# Nanobody on the Meira miltonrushii ABM domain: interface notes

The target is an ABM domain-containing protein from *Meira miltonrushii*, and the sequence shown may be one domain of it. The binder is a nanobody. Every structure here is modelled, and any effect on binding described on this page is a computed prediction, not a laboratory measurement.

Target sequence: MSLGPNFLGKTPGPDSGPFSAVANITAKSESDLKEIMPLLLAVQKNANSNNEPDCTEYKVIQAHDDPLAIVVYEQYNSADALSFHYNQEDFQKFAKAAGEKTSVAHLRFYKHITQ

Starting nanobody: QVQLQESGGGLVQAGGSLRLSCAASGSTDNIFAVGWYRQAPGKEREFVAGILLAIFKDYADSVKGRFTISRDNAKNTVYLQMNSLKPEDTAVYYCAVKKLSSGGEFDFDEESMEYWGQGTQVTVSS

Folding the sequences together gives this model.
Amino acid sequence: MSLGPNFLGKTPGPDSGPFSAVANITAKSESDLKEIMPLLLAVQKNANSNNEPDCTEYKVIQAHDDPLAIVVYEQYNSADALSFHYNQEDFQKFAKAAGEKTSVAHLRFYKHITQ
Amino acid sequence: QVQLQESGGGLVQAGGSLRLSCAASGSTDNIFAVGWYRQAPGKEREFVAGILLAIFKDYADSVKGRFTISRDNAKNTVYLQMNSLKPEDTAVYYCAVKKLSSGGEFDFDEESMEYWGQGTQVTVSS
Repeated sequence: MSLGPNFLGKTPGPDSGPFSAVANITAKSESDLKEIMPLLLAVQKNANSNNEPDCTEYKVIQAHDDPLAIVVYEQYNSADALSFHYNQEDFQKFAKAAGEKTSVAHLRFYKHITQ
Repeated sequence: QVQLQESGGGLVQAGGSLRLSCAASGSTDNIFAVGWYRQAPGKEREFVAGILLAIFKDYADSVKGRFTISRDNAKNTVYLQMNSLKPEDTAVYYCAVKKLSSGGEFDFDEESMEYWGQGTQVTVSS
């Protein structure tokens, strides 16, 4: 299985059905986390609302043994839904604030195992 | 419709540092990925570092720990801080961007990048 040249693996193509994304984000410090977490929770609220009908799951979770380590589990009906999500105002606010406040930030896309 | 301008290249002694800048202008909304690539004489162009969604950073193995990509959102500018430079880092460095499009690829593959700068020369002397 190829993950692409630099870890960020390939996304599903334009007519792909449902898929998941997993973001692994570690804040540099407790103060950085306090700044970005409210913004990330606003993203979660919007993603789970009728504003993003084709985002079918968005869940921010924190490691039991490292309060700075965050995972976001996401599900989308299509690549268009993913593009729509990244264009949401709340996402852009989060991304702007978070860009230099993380020590780890990884993103990978997953196809669903069905049938 | 995106114009990219690299700056910050030049001649530096081994062990030194440089900071490259990639300033984007024109239709800069929806920029999804920004990547730095380099091409040494007689070699294929290669990925150096990239930032996806302003957050997710990746680096070629040859530069990890020495190079740092960063972004100034207010200025639509991405930086490549290059420390501990080696003669093998000598190359023309290019920045490239990809816009977020319906159904597009979310990676740093050179063939998927849509807009390219003209490059800036970095020369590292022994």

Numbering simply counts along each chain as shown, not by an antibody scheme.

## How the starting design sits

CDR2 lies across the target's strands and one helix. Its Leu52 rests on the target's Leu8, Leu53 on Tyr86 and Phe91, Ile55 on Phe94 and Ala95, and Phe56 on Ala23, Ala105, His106 and Leu107. Lys57 forms a salt bridge with the target's Glu100. Beside it, the framework adds a backbone hydrogen bond from Arg71 to Glu100 and a side-chain hydrogen bond from Asn73 to the backbone of Lys96.

CDR3 covers another helix and a nearby loop. Leu100 meets the target's Tyr86 and Asn87, Ser101 hydrogen-bonds to Ser83 through its backbone, Phe106 sits among Thr11, Leu82, Tyr86 and Phe109, and Phe108 touches Leu8.

## The CDR3 tip and the Ser83 helix

The first candidate carries serine 101 to alanine, at the CDR3 tip, where the parent's backbone bonds to the target's Ser83. Predicted affinity is essentially unchanged, and the parent sequence stays. Ala101 keeps the same backbone bond, so the serine hydroxyl probably contributes little.

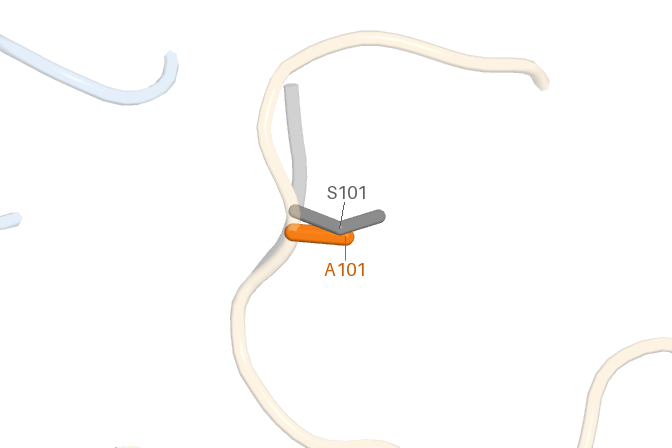
Close-up of serine 101 to alanine, old side chain in gray and new one in orange; no target residue, which would be blue, is close enough to be drawn. Here and below, any dashes link polar atoms that lie close in one sampled model; the description keeps to bonds found in a majority of the models.

The next candidate combines isoleucine 55 to tyrosine in CDR2 with leucine 100 to tyrosine in CDR3. Ile55 lies on the target's Phe94 and Ala95, Leu100 on Tyr86 and Asn87. The pair is far less likely to bind, by the model, and is dropped. The prediction settles on no reliable placement, so there are no new contacts to read. Two bulkier side chains may crowd the interface, but the blame cannot be divided.

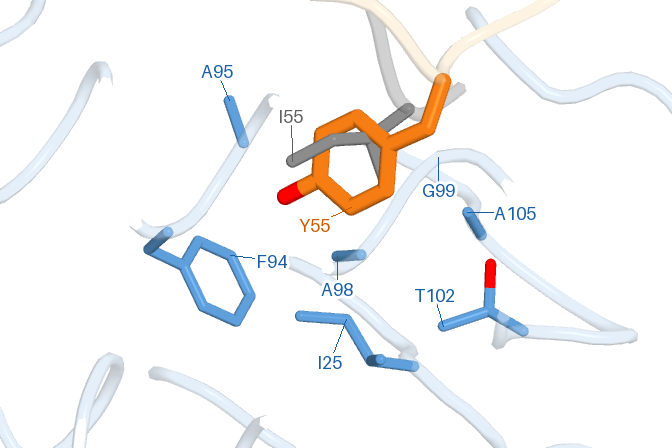
Close-up of isoleucine 55 to tyrosine, with the target's Phe94, Ala95, Ala98 and neighboring residues.

Serine 101 to lysine then comes with phenylalanine 106 to tyrosine, which replaces the ring set among the target's Thr11, Leu82, Tyr86 and Phe109. By the model, this candidate is about as likely to bind as the parent sequence, which is kept. Lys101 retains the backbone bond to Ser83, and Tyr106 loses only Phe109. Tyrosine is still a large aromatic, which may be why it is tolerated here.

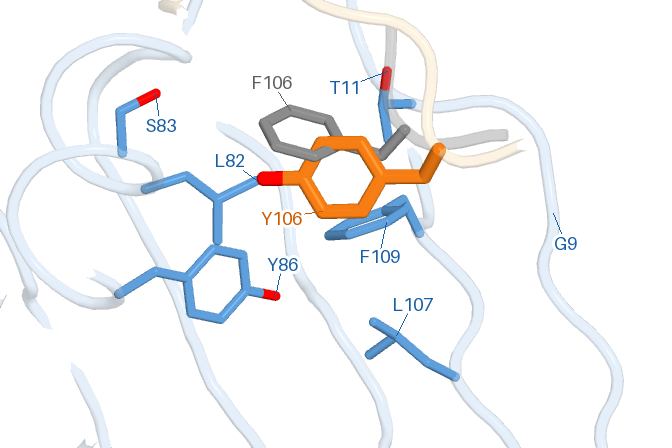
Close-up of phenylalanine 106 to tyrosine, with the target's Thr11, Leu82, Tyr86, Phe109 and neighbors.

## CDR2 across the helices and strands

Leucine 53 to asparagine changes the CDR2 residue on the target's Tyr86 and Phe91. With it comes glutamate 105 to glycine in CDR3, where the glutamate only grazes Lys10 and Thr11. Together they are expected to help, and this candidate becomes the new parent sequence. Asn53 still lies on Tyr86 and Phe91, while Gly105 makes only slight contact with Thr11. These contacts do not explain the gain or show which mutation brings it.

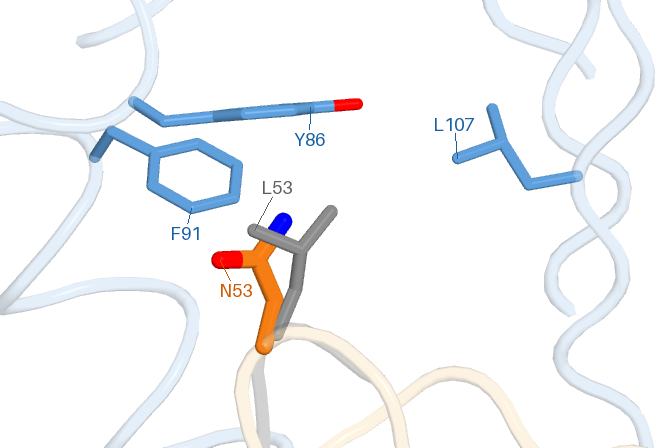
Close-up of leucine 53 to asparagine, with the target's Tyr86, Phe91 and Leu107.

Leucine 100 to arginine stands alone in the next candidate, replacing a side chain that rests on the target's Ser83 in the current model. Predicted affinity falls, and the parent sequence stays. Arg100 has only a glancing contact with Asn87, and the whole pose moves. Lys57 loses its salt bridge with Glu100, and Phe106 loses Leu82 and Tyr86. Those losses fit the result, though they do not show why arginine sets off the shift.

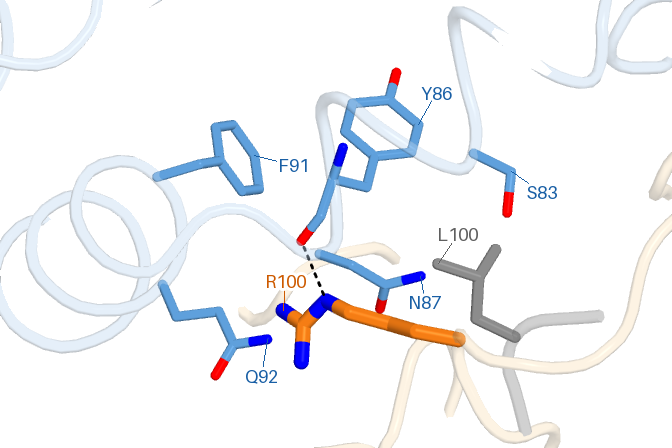
Close-up of leucine 100 to arginine, with the target's Ser83, Tyr86, Asn87, Phe91 and Gln92.

Phenylalanine 56 to asparagine alters the CDR2 ring that sits against the target's Ala23, Ile25, Ala105, His106 and Leu107. It is expected to hurt badly, and is not kept. The model finds no dependable placement. A small polar side chain is probably a poor substitute for an aromatic ring on this largely nonpolar patch.

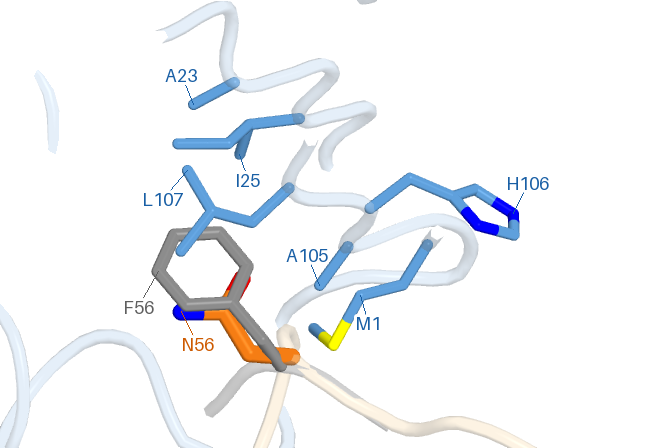
Close-up of phenylalanine 56 to asparagine, the variant laid onto the earlier design's pose, with the target's Ala23, Ile25, Ala105, His106 and Leu107 among those drawn.

## The Phe106 to Phe108 stretch of CDR3

Here phenylalanine 106 to histidine joins phenylalanine 108 to tyrosine. In the parent sequence, Phe106 bonds to the target's Thr11 through its backbone and contacts Thr11, Ala79, Leu82, Ser83, Tyr86 and Phe109; Phe108 has no lasting contact. The double mutant is less likely to bind, by the model, so the parent sequence remains. Neither new residue holds a steady contact, and the pose shifts, bringing Leu52 onto the target's Phe7. Losing everything Phe106 held fits the fall, but the two mutations are not separated.

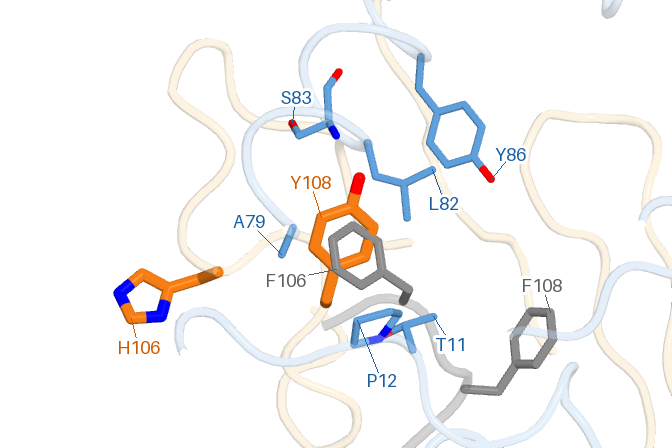
Close-up of phenylalanine 106 to histidine and phenylalanine 108 to tyrosine, the old binder laid onto the new pose, with the target's Thr11, Pro12, Ala79, Leu82, Ser83 and Tyr86.

Phenylalanine 106 to valine tests the same position by itself. The model sees no real difference from the parent sequence, which stays. Val106 keeps the backbone bond to Thr11 and still touches Thr11 and Phe109, though it gives up the other contacts. A smaller nonpolar side chain is apparently enough.

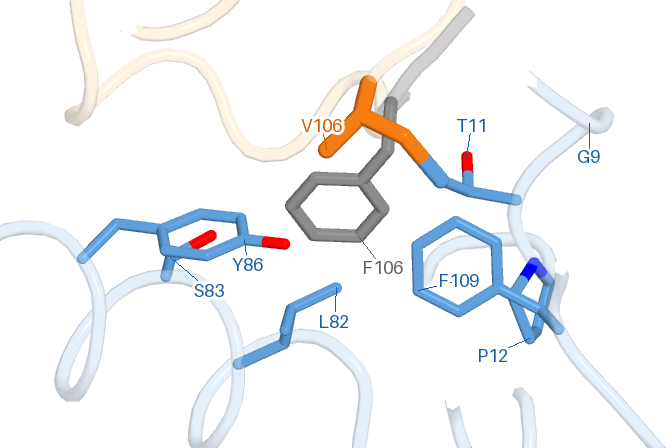
Close-up of phenylalanine 106 to valine, with the target's Thr11, Pro12, Leu82, Tyr86, Phe109 and neighbors.

Next, aspartate 58 to glutamate in CDR2, where the aspartate lies against the target's Phe7, is paired with phenylalanine 106 to tyrosine. Predicted affinity falls sharply, and the pair is set aside. Glu58 finds no steady partner, Tyr106 keeps only the backbone bond to Thr11, and Phe56 loses Ile25 as the pose moves. Since tyrosine 106 was tolerated beside lysine 101, suspicion leans toward the longer glutamate, without proof.

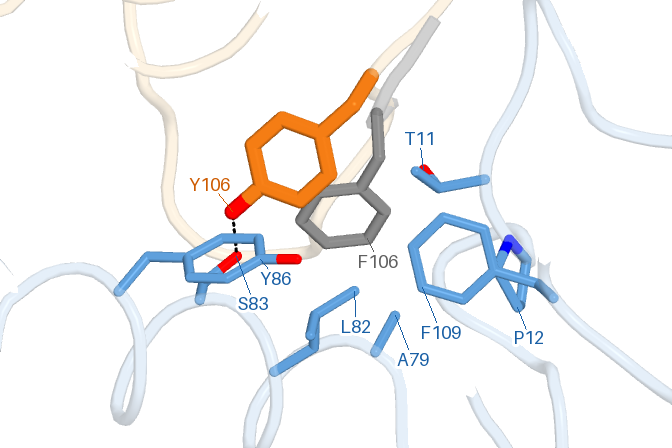
Close-up of phenylalanine 106 to tyrosine, with the target's Thr11, Pro12, Ala79, Leu82, Ser83, Tyr86 and Phe109.

Isoleucine 55 to tyrosine returns, now with phenylalanine 108 to tyrosine. Ile55 rests on the target's Phe94 and Ala98, and Phe108 has no lasting contact. This candidate is expected to hurt binding severely, leaving the parent sequence in place. Tyr55 reaches Ala95, Ala98, Gly99 and Ala105 and hydrogen-bonds to Thr102; Tyr108 meets Leu8, and Asp107 meets Lys10. The pose shifts, however, costing Phe56 its contact with Ile25 and Phe106 its contacts with Leu82 and Tyr86. The larger tyrosine at 55 may force that trade, though the pairing leaves doubt.

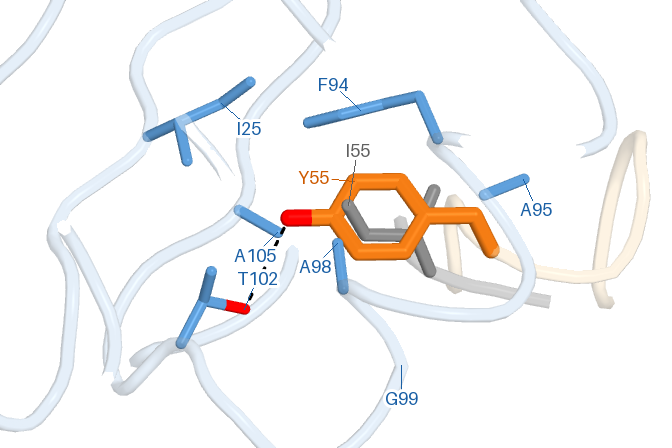
Close-up of isoleucine 55 to tyrosine, with the target's Phe94, Ala95, Ala98, Gly99, Thr102 and Ala105 among those drawn.

## Asn53, Tyr59 and the CDR3 tip

Asparagine 53 to glutamine lengthens the side chain on the target's Tyr86 and Phe91, while serine 102 to alanine trims a CDR3 residue that just reaches Asp80. The pair is less likely to bind, by the model, and the parent sequence holds. Gln53 keeps both contacts and adds a side-chain hydrogen bond to the backbone of Tyr86; Ala102 still brushes Asp80. Nothing in these contacts accounts for the loss.

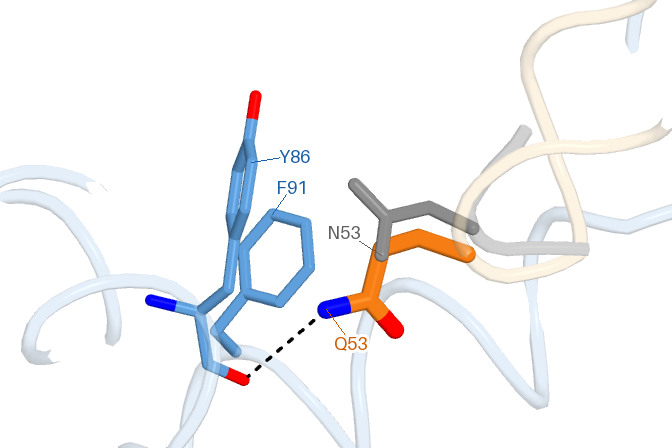
Close-up of asparagine 53 to glutamine, with the target's Tyr86 and Phe91.

Tyrosine 59 to arginine falls at the end of CDR2, at a residue without a steady target contact. Predicted affinity rises, and arginine 59 enters the parent sequence. Arg59 makes no steady contact either. Elsewhere, Arg71 now lies against the target's Glu100, Asn73 bonds to the backbone of Gly99, and Phe106 reaches Pro12. The gain belongs to this single mutation, but its cause is unclear from the contacts.

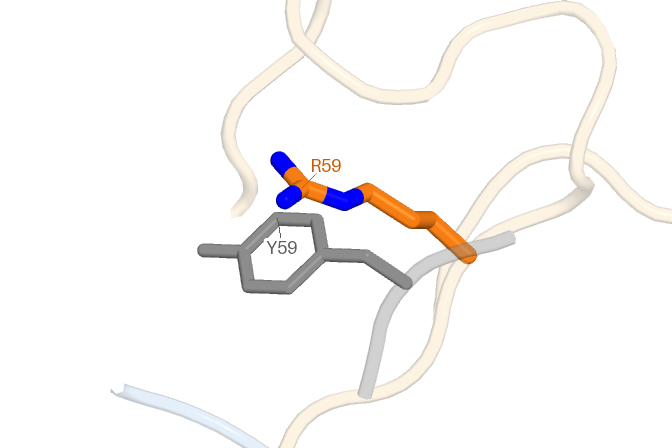
Close-up of tyrosine 59 to arginine, with no target residue close enough to be drawn.

Leucine 100 to lysine now accompanies serine 101 to alanine. Leu100 sits on the target's Ser83, Tyr86 and Asn87, while Ser101 has no steady contact in the current model. The combination is expected to help and becomes the new parent sequence. Lys100 merely skims Asn87, but Ala101 settles on Ser83 and Tyr86, with a backbone bond to Asn87. Asn30 gains Gln92, Gly105 pairs backbone to backbone with Pro12, and Phe106 regains its backbone bond to Thr11. In exchange, Asn73 loses its bond to Gly99, and Phe106 its side-chain contacts with Thr11 and Pro12. Alanine's small nonpolar side chain suits its new place, but the credit remains shared.

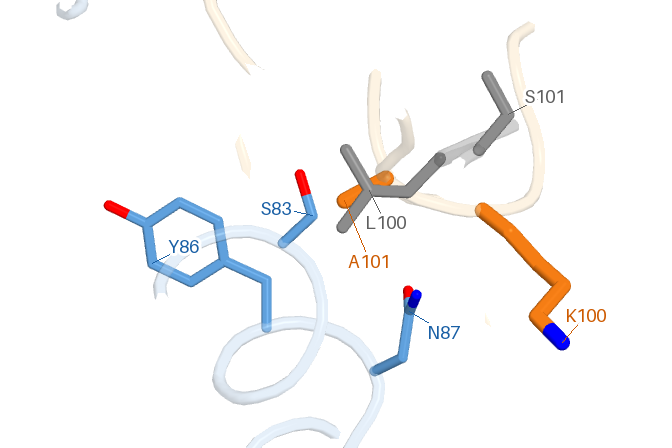
Close-up of leucine 100 to lysine and serine 101 to alanine, with the target's Ser83, Tyr86 and Asn87.

## The CDR2 ridge and its CDR3 neighbors

Isoleucine 51 to tryptophan, near the target's Glu100, is combined with phenylalanine 108 to histidine, near Leu8. Both original residues make only faint contact. The pair is far less likely to bind, by the model, and the parent sequence stays. Trp51 has no steady contact, while His108 still grazes Leu8. Tryptophan's much greater bulk may disturb CDR2, but histidine cannot be cleared.

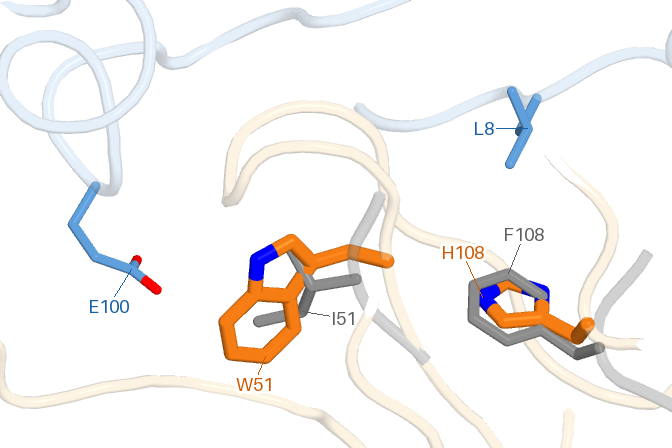
Close-up of phenylalanine 108 to histidine and isoleucine 51 to tryptophan, with the target's Leu8 and Glu100.

Isoleucine 55 to glycine removes the side chain resting on the target's Phe94, Ala95 and Ala98. Predicted affinity drops steeply, and the mutation is rejected. Gly55 offers only a backbone bond to Asn6. Lys57 also bonds to Asn6 through its backbone but loses its salt bridge with Glu100; Asn53 swaps Tyr86 and Phe91 for Ala95, and Phe56 gains Leu8. The missing nonpolar side chain is the likely reason.

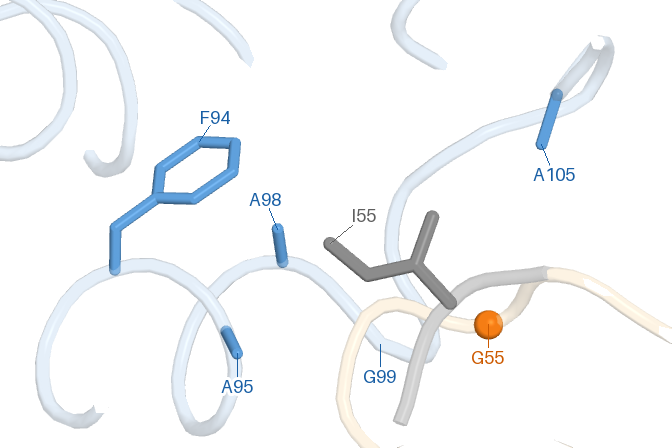
Close-up of isoleucine 55 to glycine, with the target's Phe94, Ala95, Ala98, Gly99 and Ala105.

Asparagine 53 to serine shortens the side chain on the target's Tyr86 and Phe91. It comes with glycine 104 to valine in CDR3, where the glycine lightly touches Pro12, Pro14, Ala79 and Ser83. Together they are expected to hurt, so the parent sequence continues. Ser53 keeps Tyr86 but loses Phe91, and Val104 rests on Pro14. Ser102 gains a backbone bond to Ser83, and Phe106 gains Thr11 and Leu82. Against that, Phe56 loses Ile25, Ala101 loses Tyr86, and Gly105 loses its pairing with Pro12. Either mutation could be responsible.

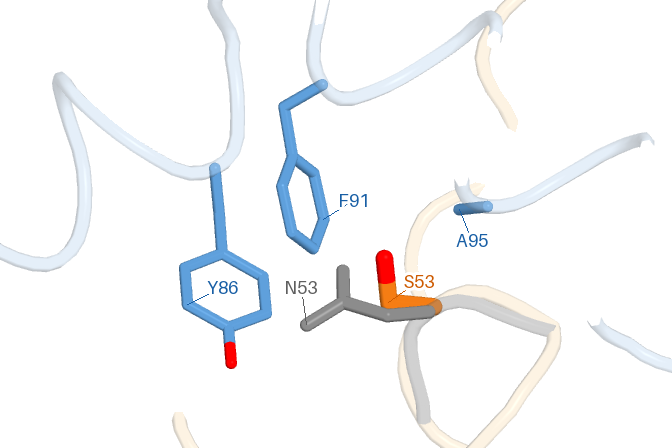
Close-up of asparagine 53 to serine, with the target's Tyr86, Phe91 and Ala95.

Serine 53 appears again, replacing the asparagine on Tyr86 and Phe91, now beside leucine 52 to isoleucine at the residue covering the target's Leu8. This candidate too is less likely to bind, by the model, and is not carried forward. Ser53 keeps both contacts, but Ile52 only just reaches Leu8. Phe56 gains Tyr86, Ser102 a backbone bond to Ser83, and Phe106 a contact with Thr11. Arg71 loses Glu100, Ala101 loses Tyr86, and Gly105 loses its pairing with Pro12. The weaker hold on Leu8 may matter, though the pair is not separated.

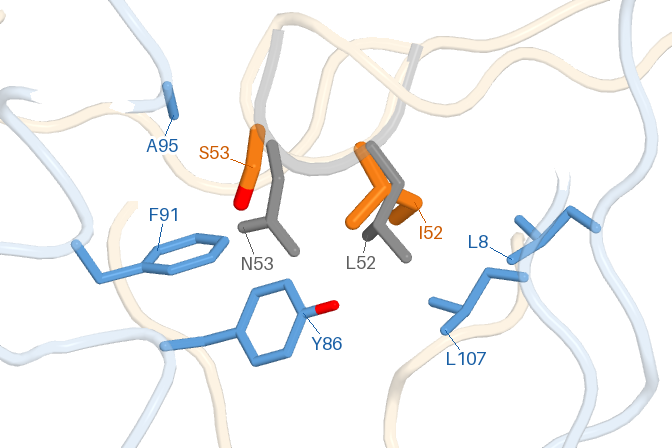
Close-up of asparagine 53 to serine and leucine 52 to isoleucine, with the target's Leu8, Tyr86, Phe91, Ala95 and Leu107.

Leucine 52 to phenylalanine enlarges the side chain on the target's Leu8, and alanine 101 to tyrosine enlarges the one on Ser83 and Tyr86, whose backbone bonds to Asn87. Predicted affinity falls heavily, and the parent sequence is retained. Phe52 moves to Leu107, and Tyr101 just touches Asn87. The pose shifts, Lys57 loses Asn6 and its salt bridge with Glu100, and Arg71 loses Glu100. Added bulk is a plausible cause, at either position or both.

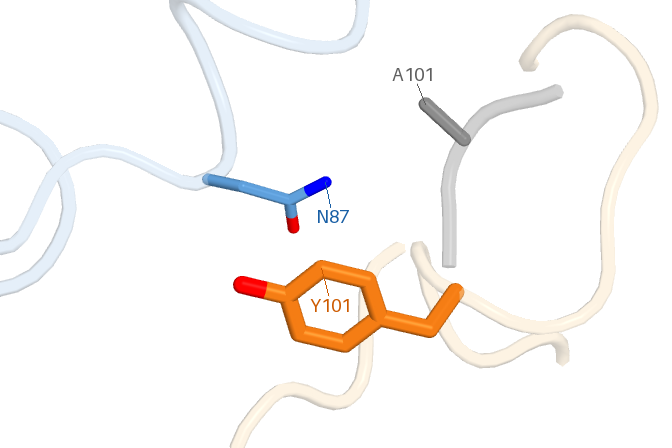
Close-up of alanine 101 to tyrosine, the old binder laid onto the new pose, with the target's Asn87.

## The best design

The best design overall is the parent sequence formed with lysine 100 and alanine 101. It differs from the start by Asn53, Arg59, Lys100, Ala101 and Gly105. The model places it with confidence and rates it far more likely to bind than the starting nanobody.

Final nanobody: QVQLQESGGGLVQAGGSLRLSCAASGSTDNIFAVGWYRQAPGKEREFVAGILNAIFKDRADSVKGRFTISRDNAKNTVYLQMNSLKPEDTAVYYCAVKKKASGGGFDFDEESMEYWGQGTQVTVSS

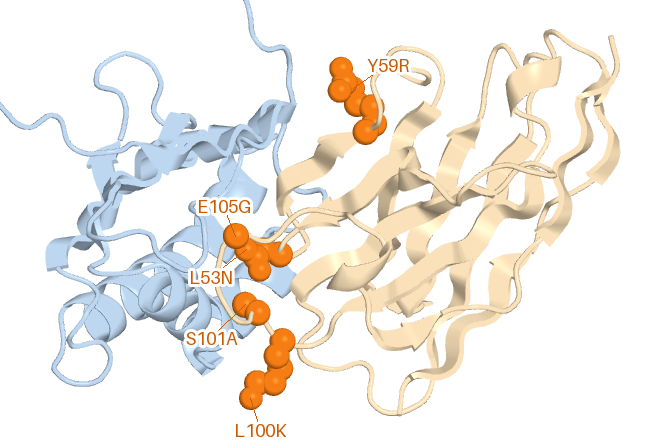
The whole final complex, target in pale blue and binder in pale orange, with the side chains that differ from the start as orange spheres.

## What this target wants from a binder

The predictions favor a nonpolar CDR2 ridge. The clearest demands are at 55 and 56. Position 55 favors a mid-sized aliphatic such as isoleucine against the target's Phe94, Ala95 and Ala98: glycine fails alone, and tyrosine fails in both its pairings. Position 56 favors a large aromatic over Ile25, Ala105, His106 and Leu107, and asparagine is a poor replacement. Leucine looks best at 52, on Leu8, though isoleucine and phenylalanine were tried only in company.

At 53, on Tyr86 and Phe91, asparagine is the favored choice over glutamine or serine, but no variant isolates it. Keeping Lys57 opposite the target's Glu100 is sensible, since several weaker candidates lose that salt bridge. Arginine at 59 is favored on its own evidence, for reasons the contacts leave open.

In CDR3, a small residue at 101 suits the final pose by Ser83, Tyr86 and Asn87. Lysine at 100 is favored only together with alanine 101, while arginine there, tried earlier and alone, is not. Position 106 is forgiving: valine matches phenylalanine, and tyrosine's results depend on its partner. The main things to avoid are lost nonpolar cover at 55 and 56 and, more tentatively, extra bulk at 51, 52 and 101.